Client: The target is the PTS system fructose-specific EIIABC component from Spirochaetota: MVLGSIFSPSLIKVDLESEDKNEVFEELVEVFVANNPHVSRLDLLDAIRAREDKQSTGIMRGIAIPHGQLDSISGVKGVIGISRNGIEYDSLDGEPVHLVFMLFSSCSSCSFHLGVLHRVATLLKDPAFFPSMLEQRSSEGVYSTICKYEDVLLSAFV

The starting minibinder is: SKDEMRKFAEKILEVLEKEDGDDPKIQKVIDILKELIEKIKEGDEEKVKKLIDEIIKKLYEIDSFMLDNLYFLVALFQ

The predicted pose of the binder on its target:
């Protein structure tokens, strides 16, 4: 599993309190740092903001994939946030964001990063995935949902 | 939906042309993306599928963190 290996319940925040893009970056970076205490909070925020300034990572259908590159990260790491109320994210479609996949990668892990984006996009092609994620009331429930949908993908190759 | 894909492809193209228009690797992606947008408008589903596959291959060859929105978009509609 790719997503099931990157994320754990401790890297998932189900009840995002943030109302706008800057607030959600800070809220999710705090979750990330709690799980990765050797990485600088300011370096993480700087990396996310540097990418976000080029074009919004709120793409469509209530989804955002903010990300940044740091030399203090090995491979690809991340954190997930869910907001049922929605976040004012300046998305490309002008709609609120409800599901955030925040990713961090080393500069040498671009192919791995693209593979993670491909897996997220593939799960989102199932129209049930987004609603199933938003229905969960616990980080364990969200994690189980990701693993369930990723398992279905892996089983389709048998 | 094809119309949804076209709208986001056009927004991504605008940024690429403003920010990276002189990079030869990025210019090849811009050219393919322009053709993709055109074939979506024409309803040429077979050519659209081929162009999506071509963009994905090019993005892996370029190995650029900067093309993440385009990669996500084409993977979603693959």
């Amino acid at each position: 599993m790719v997503l099931g290996s990157i994320f754990s319940p401790s890297l998932i925040k189900v009840d995002l309190e943030s109302e706008d893009k800057n607030e959600v970056f800070e809220e999710l970076v705090e979750v990330f740092v709690a799980n990765n205490p050797h990485v600088s909070r300011l370096d993480l925020l700087d990396a996310i903001r540097a990418r976000e300034d080029k074009q919004s990572t709120g793409i469509m259908r209530g989804i955002a994939i903010p990300h940044g590159q740091l030399d203090s990260i090995s491979g690809v790491k991340g954190v997930i946030g869910i907001s049922r109320n929605g976040i004012e994210y300046d998305s490309l479609d002008g709609e609120p964001v409800h599901l955030v996949f925040m990713l961090f990668s080393s500069c040498s892990s671009c192919s791995f990063h693209l593979g993670v984006l491909h897996r997220v996009a593939t799960l989102l092609k199932d129209p049930a995935f987004f609603p199933s994620m938003l229905e969960q009331r616990s980080s364990e429930g969200v994690y189980s949902t990701i693993c369930k949908y990723e398992d279905v993908l892996l089983s389709a190759f048998v | 939906s094809k119309d949804e894909m076209r709208k986001f492809a056009e927004k991504i193209l605008e940024v690429l042309e403003k920010e990276d228009g002189d990079d030869p690797k990025i210019q090849k992606v811009i050219d393919i993306l322009k053709e993709l947008i055109e074939k979506i408008k024409e309803g040429d589903e077979e050519k659209v599928k081929k162009l999506i596959d071509e963009i994905i291959k090019k993005l892996y060859e370029i190995d650029s963190f900067m093309l993440d929105n385009l990669y996500f978009l084409v993977a979603l509609f693959q």

Consultant: All structures and binding effects here are computed predictions, not measurements.

Client: Does Glu4Tyr + Asn69Lys reduce the binder's hold on the target?

Consultant: Yes, the predicted hold is reduced, so the starting design remains the current lead. In helix 1, Tyr4 loses glutamate's salt bridge to target Arg61. In helix 4, Lys69 replaces a hydrogen bond to target Arg51 with a nearby like charge. Either could hurt.

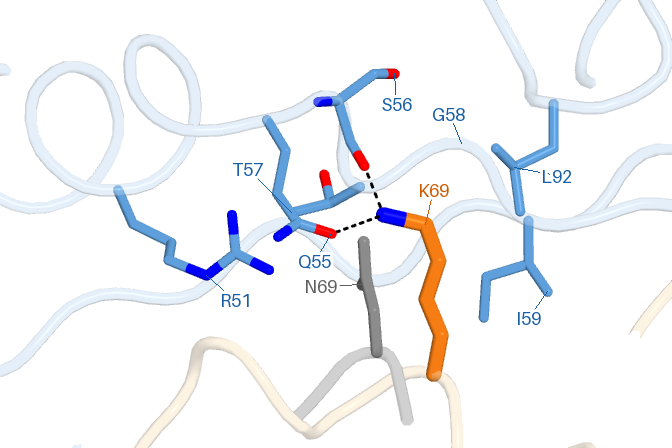
Asn69Lys near target Arg51, Gln55 and Ser56, with the old side chain gray, the new orange and target residues blue. Throughout, dashed lines are the polar contacts of just the one model drawn; the description keeps to bonds found in a majority of the models.

Client: How would you describe the impact of Tyr71Glu + Phe72Asp on binding?

Consultant: Strongly negative, the predictions suggest. The original helix 4 rings cover target residues including Ile59, Ile65, Leu114 and Leu117. The mutant cannot be placed reliably, probably because carboxylates suit this greasy surface poorly.

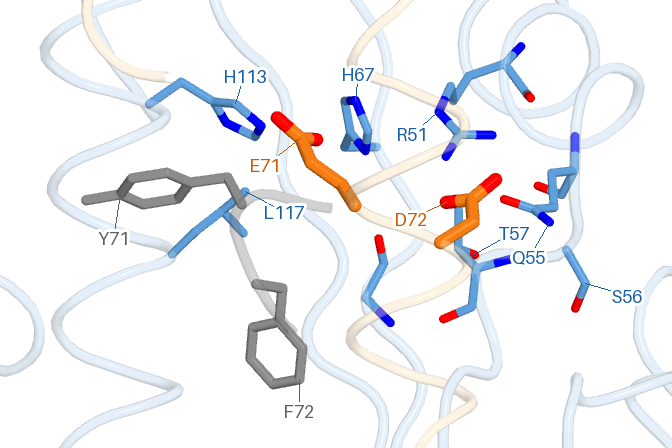
Tyr71Glu + Phe72Asp laid onto the earlier pose, near target Ile65, His67 and Leu117.

Client: If the Asp68Ser mutant were made, would it lose grip?

Consultant: No, its predicted grip tightens greatly, making it the current lead. This helix 4 position gives up a salt bridge to target Arg51 and a hydrogen bond to target His67, but still touches that histidine and gains a hydrogen bond to target His113. A small, neutral hydroxyl may fit between the histidines better than a carboxylate.

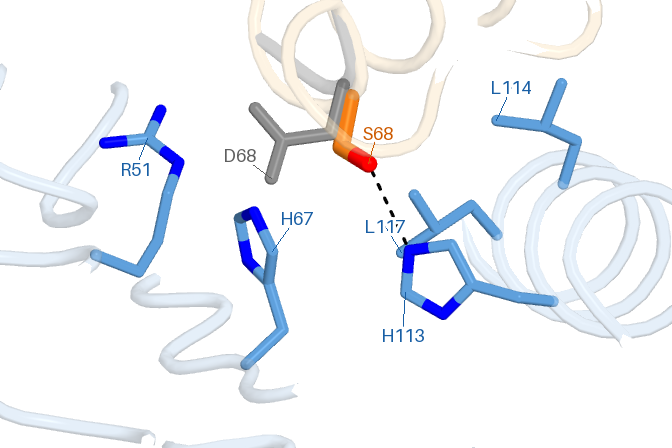
Asp68Ser beside target Arg51, His67 and His113.

Client: Does Phe8Tyr + Tyr71Gln weaken the hold?

Consultant: No, the modelled hold is about the same, so neither mutation is kept. In helix 1, Tyr8 retains phenylalanine's contacts except target Ile59. Gln71 trades a hydrogen bond to target His118 for one to the target's Leu114 backbone, while binder Tyr60 picks up that histidine, perhaps compensating.

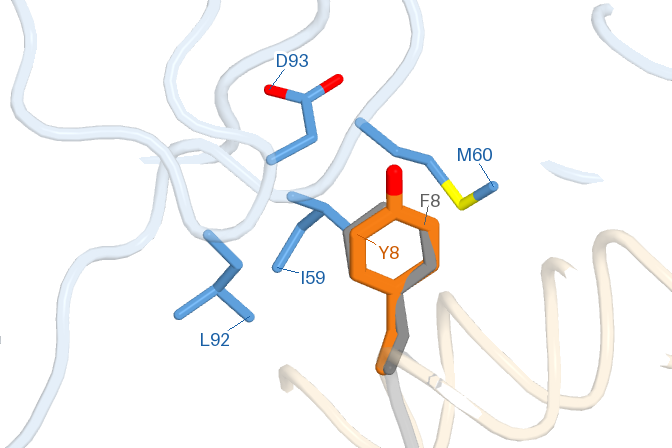
Phe8Tyr beside target Ile59, Met60, Leu92 and Asp93.

Client: What is the impact of Phe77Ala?

Consultant: Strongly negative for predicted binding. Phe77, late in helix 4, rests against target Met60, whereas alanine makes no lasting contact. Binder Glu4 also leaves that methionine, so uncovering its nonpolar side chain plausibly contributes.

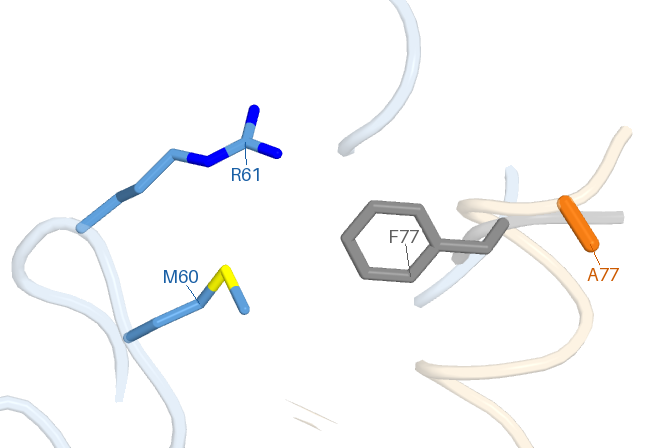
Phe77Ala beside target Met60 and Arg61.

Client: Would the Ser1Gln mutant lose grip?

Consultant: No, its expected grip stays about the same, and the current lead stands. Either residue at the binder's tip only grazes target Arg61.

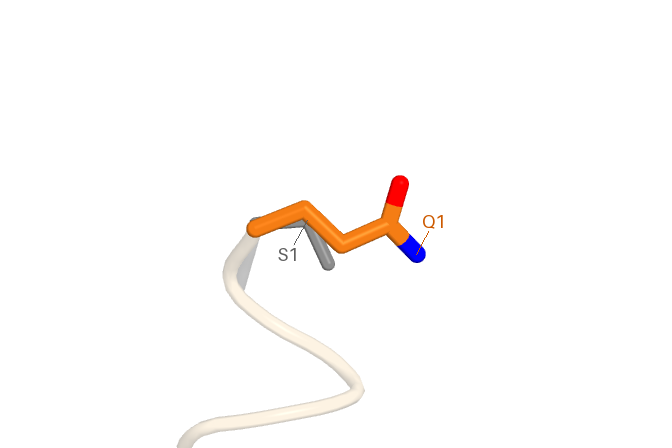
Ser1Gln, with no target residue close enough to draw.

Client: Does Phe65Tyr + Ala75Val reduce the hold?

Consultant: No, the predicted hold becomes firmer, and this becomes the current lead. In the loop before helix 4, Tyr65 keeps the ring's contacts and adds hydrogen bonds to the backbone of target Gly68 and Gln69. Within that helix, Val75 touches target His118, as alanine does, and also reaches target Ala121. This mutant cannot separate their contributions.

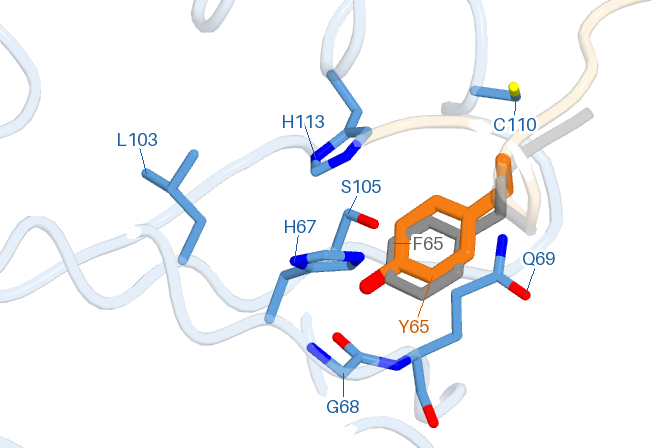
Phe65Tyr among target His67, Gly68, Gln69 and His113.

Client: How does Phe72Val affect binding?

Consultant: Very negatively, by prediction. Valine still meets target Ile59, Ile65 and Leu117, but loses the ring's contacts with target Ile63, Val120, Ala121 and Leu124. This hydrophobic pocket apparently needs reach as well as greasiness.

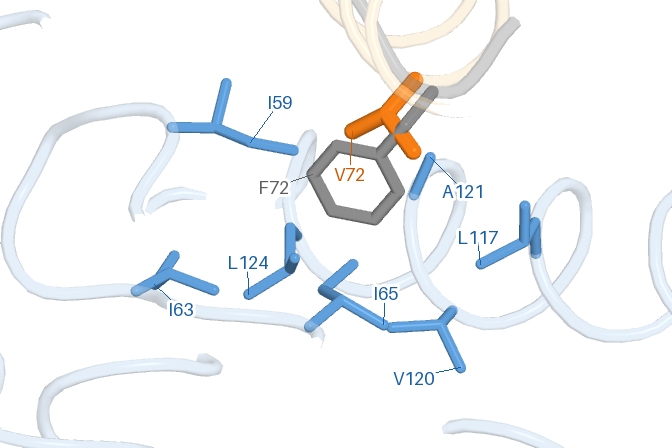
Phe72Val among target Ile59, Ile63, Ile65, Val120 and Leu124.

Client: Would Asp63Tyr + Asn69Leu loosen the grip?

Consultant: Yes, the modelled grip loosens greatly. In the binder's loop, Tyr63 reaches target Leu114 but forfeits aspartate's hydrogen bond to target Ser111. Leu69 adds packing but cannot replace asparagine's hydrogen bonds to the target's Arg51 and Ser56 backbone. The added packing seems a poor trade for those polar links.

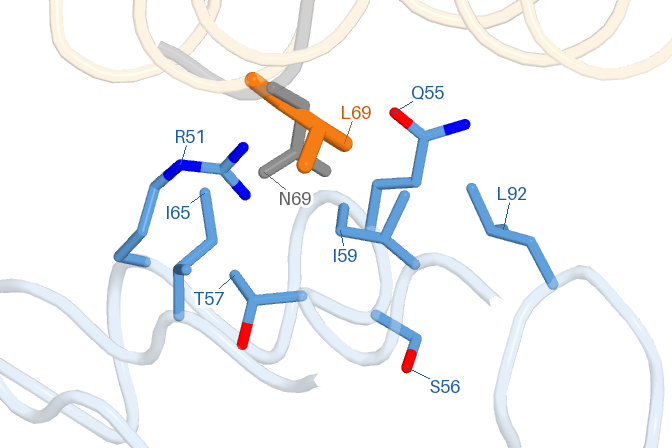
Asn69Leu near target Arg51, Gln55, Ser56 and Ile59.

Client: Does Phe8Val + Leu59Ile weaken the hold?

Consultant: No, the computed hold is firmer, so this is now the current lead. Val8 keeps target Leu92 but drops target Met60 and Asp93. Ile59, in binder helix 3, only brushes target Leu114, as leucine does. Elsewhere, binder Ile12 gains target Leu92 and binder Leu73 gains target Ile59. The helices may settle better, though neither mutation can be credited alone.

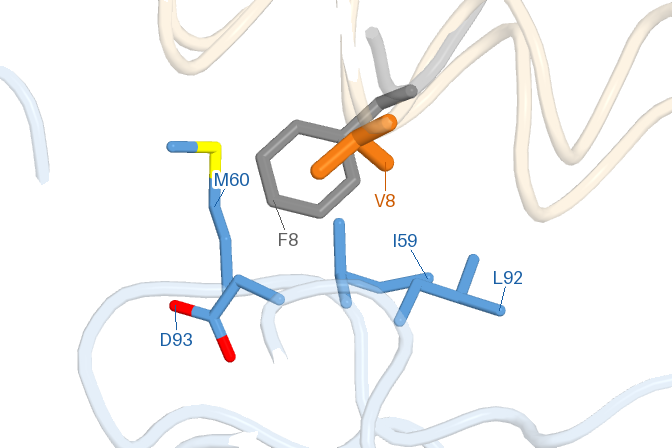
Phe8Val near target Met60, Leu92 and Asp93.

Client: How would you describe the impact of Ile32Leu + Tyr65Phe?

Consultant: Negligible in the predictions, so the current lead stays. Position 32, in helix 2, has no stable target contact either way. Phe65 loses the backbone hydrogen bond to target Gly68 but finds target Ser105, Cys107 and Cys110, perhaps an even exchange.

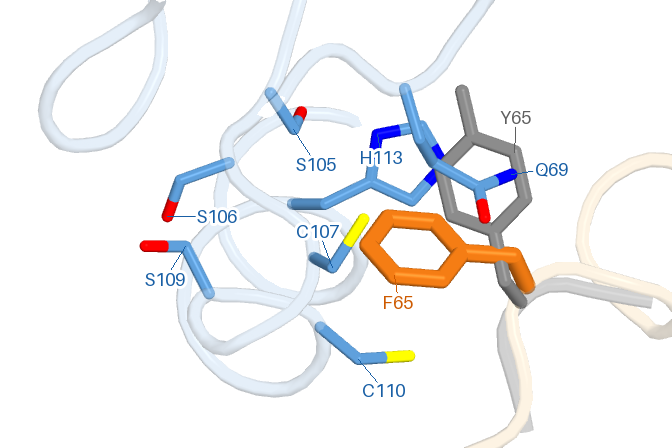
Tyr65Phe near target Gln69, Ser105, Cys107 and Cys110.

Client: If Leu76Arg + Gln78Trp were made, would it lose grip?

Consultant: Yes, its predicted grip loosens. In helix 4, Arg76 keeps leucine's contact with target Leu124 and adds a hydrogen bond to its backbone, while terminal Trp78 loses a backbone hydrogen bond to target Lys125. That loss, or putting charge against a nonpolar patch, may be responsible.

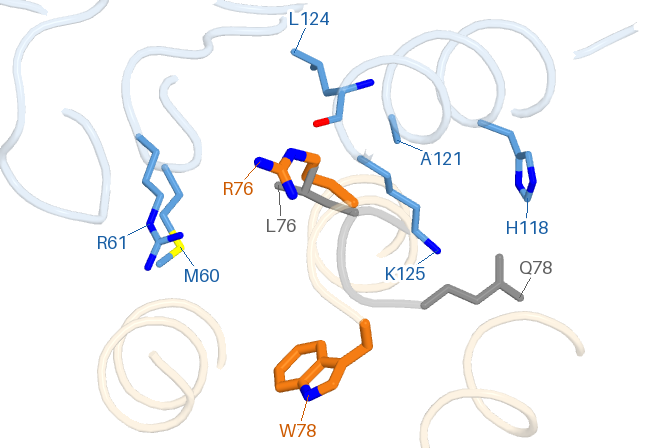
Leu76Arg + Gln78Trp near target Ala121, Leu124 and Lys125.

Client: Does Lys2Arg + Tyr65Phe reduce the hold?

Consultant: No, the expected hold is essentially unaffected, and neither is kept. Position 2, in helix 1, engages the target with neither side chain, and Phe65 again swaps its hydrogen bond for different packing.

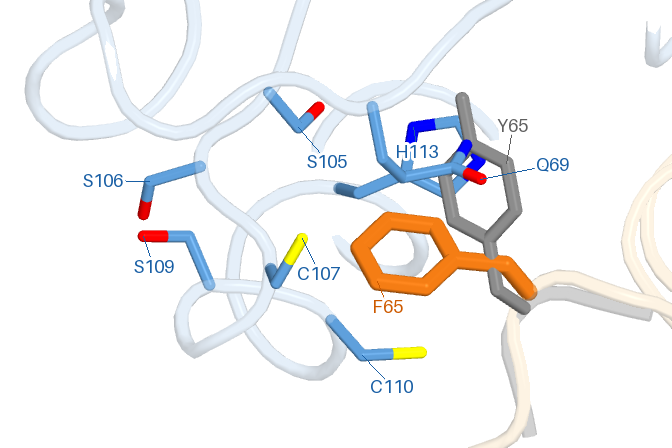
Tyr65Phe beside target Ser105, Cys107 and His113.

Client: What impact does Tyr65Gln + Phe72Arg have?

Consultant: A severely negative one is predicted, with no dependable binding arrangement to read contacts from. Both aromatic rings disappear, and Arg72 would bring charge into the target's hydrophobic pocket, a likely but unisolated cause.

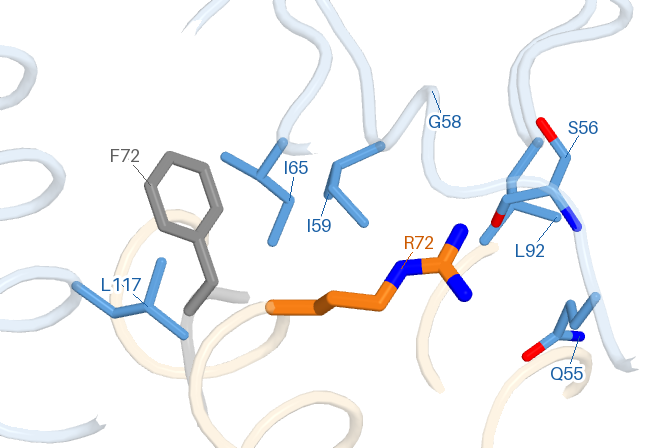
Phe72Arg laid onto the earlier pose, near target Ile59, Ile65 and Leu117.

Client: Would the Val75Gln + Gln78His mutant lose grip?

Consultant: No, its modelled grip is much the same, leaving the current lead in place. Gln75 loses target Ala121 and hydrogen-bonds to target His118, while binder Tyr71 loses its own bond there. His78 preserves the link to target Lys125, which uses the binder's backbone.

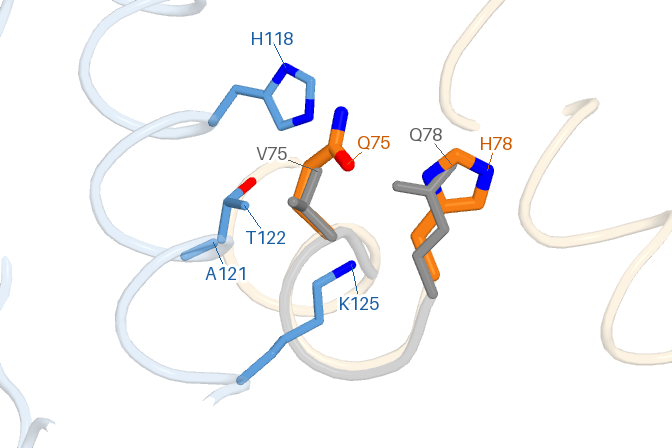
Val75Gln + Gln78His near target His118, Ala121 and Lys125.

Client: Does Phe72Tyr weaken the hold?

Consultant: Yes, the predicted hold is reduced. Tyrosine loses contact with target Ile63, Leu117 and Val120. Its hydroxyl gains no hydrogen bond to the target and probably keeps the ring from seating fully.

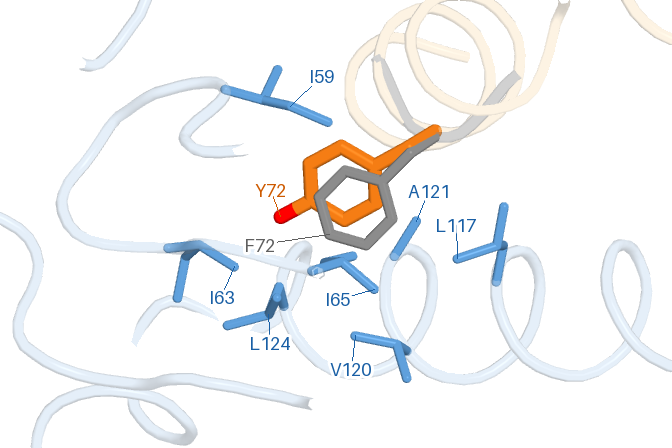
Phe72Tyr among target Ile63, Ile65, Leu117 and Val120.

Client: How does Tyr65Phe + Leu76Ile affect binding?

Consultant: Negligibly, as modelled, so neither carries forward. Phe65 repacks as before, and Ile76 touches target Ala121 instead of Leu124, exchanging one nonpolar contact for another.

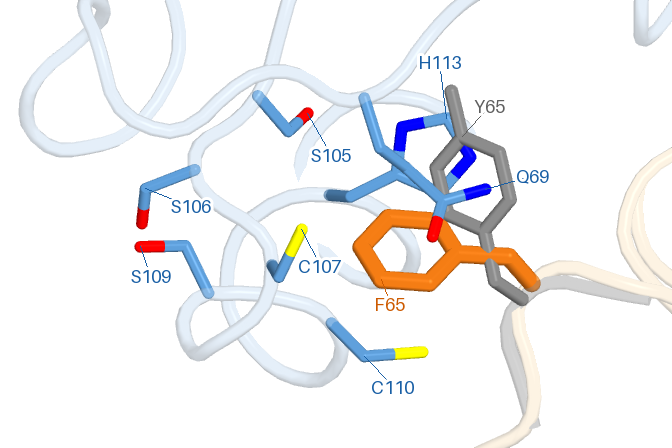
Tyr65Phe near target Gln69, Cys107 and Cys110.

Client: Would Tyr65Phe alone loosen the grip?

Consultant: No, the predicted grip stays about the same, and the current lead keeps tyrosine. Phenylalanine leaves target His67 and Gly68 for target Ser105, Cys107 and Cys110. The hydroxyl therefore looks dispensable in this background.

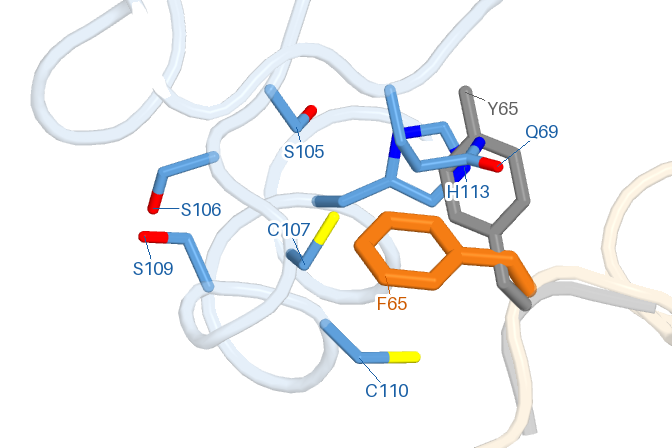
Tyr65Phe among target Ser105, Cys110 and His113.

Client: Which design comes out best overall?

Consultant: The one carrying Phe8Val + Leu59Ile + Phe65Tyr + Asp68Ser + Ala75Val, with a confidently modelled interface and far better predicted binding than the start: SKDEMRKVAEKILEVLEKEDGDDPKIQKVIDILKELIEKIKEGDEEKVKKLIDEIIKKIYEIDSYMLSNLYFLVVLFQ

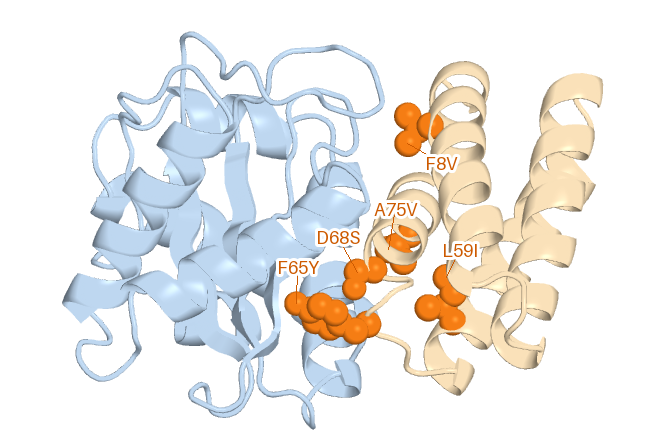
The final complex, target pale blue and binder pale orange, with side chains that differ from the start as orange spheres.

Client: What does this target want from a binder?

Consultant: The predictions favor an interface built around helix 4, with binder Phe72 filling the hydrophobic pocket and binder Phe77 covering target Met60. They strongly prefer serine to aspartate at binder position 68, beside target His67 and His113. Binder Asp63 and Asn69 seem worth keeping for their hydrogen bonds, though that evidence comes from paired mutations.

Binder position 65 accepts either phenylalanine or tyrosine. Valines at 8 and 75 belong to favorable pairs, without individual proof, and position 76 tolerates leucine or isoleucine. The predictions argue against shrinking 72 or 77, adding polarity or charge at 72, and, less certainly, placing positive charge at 69 or 76.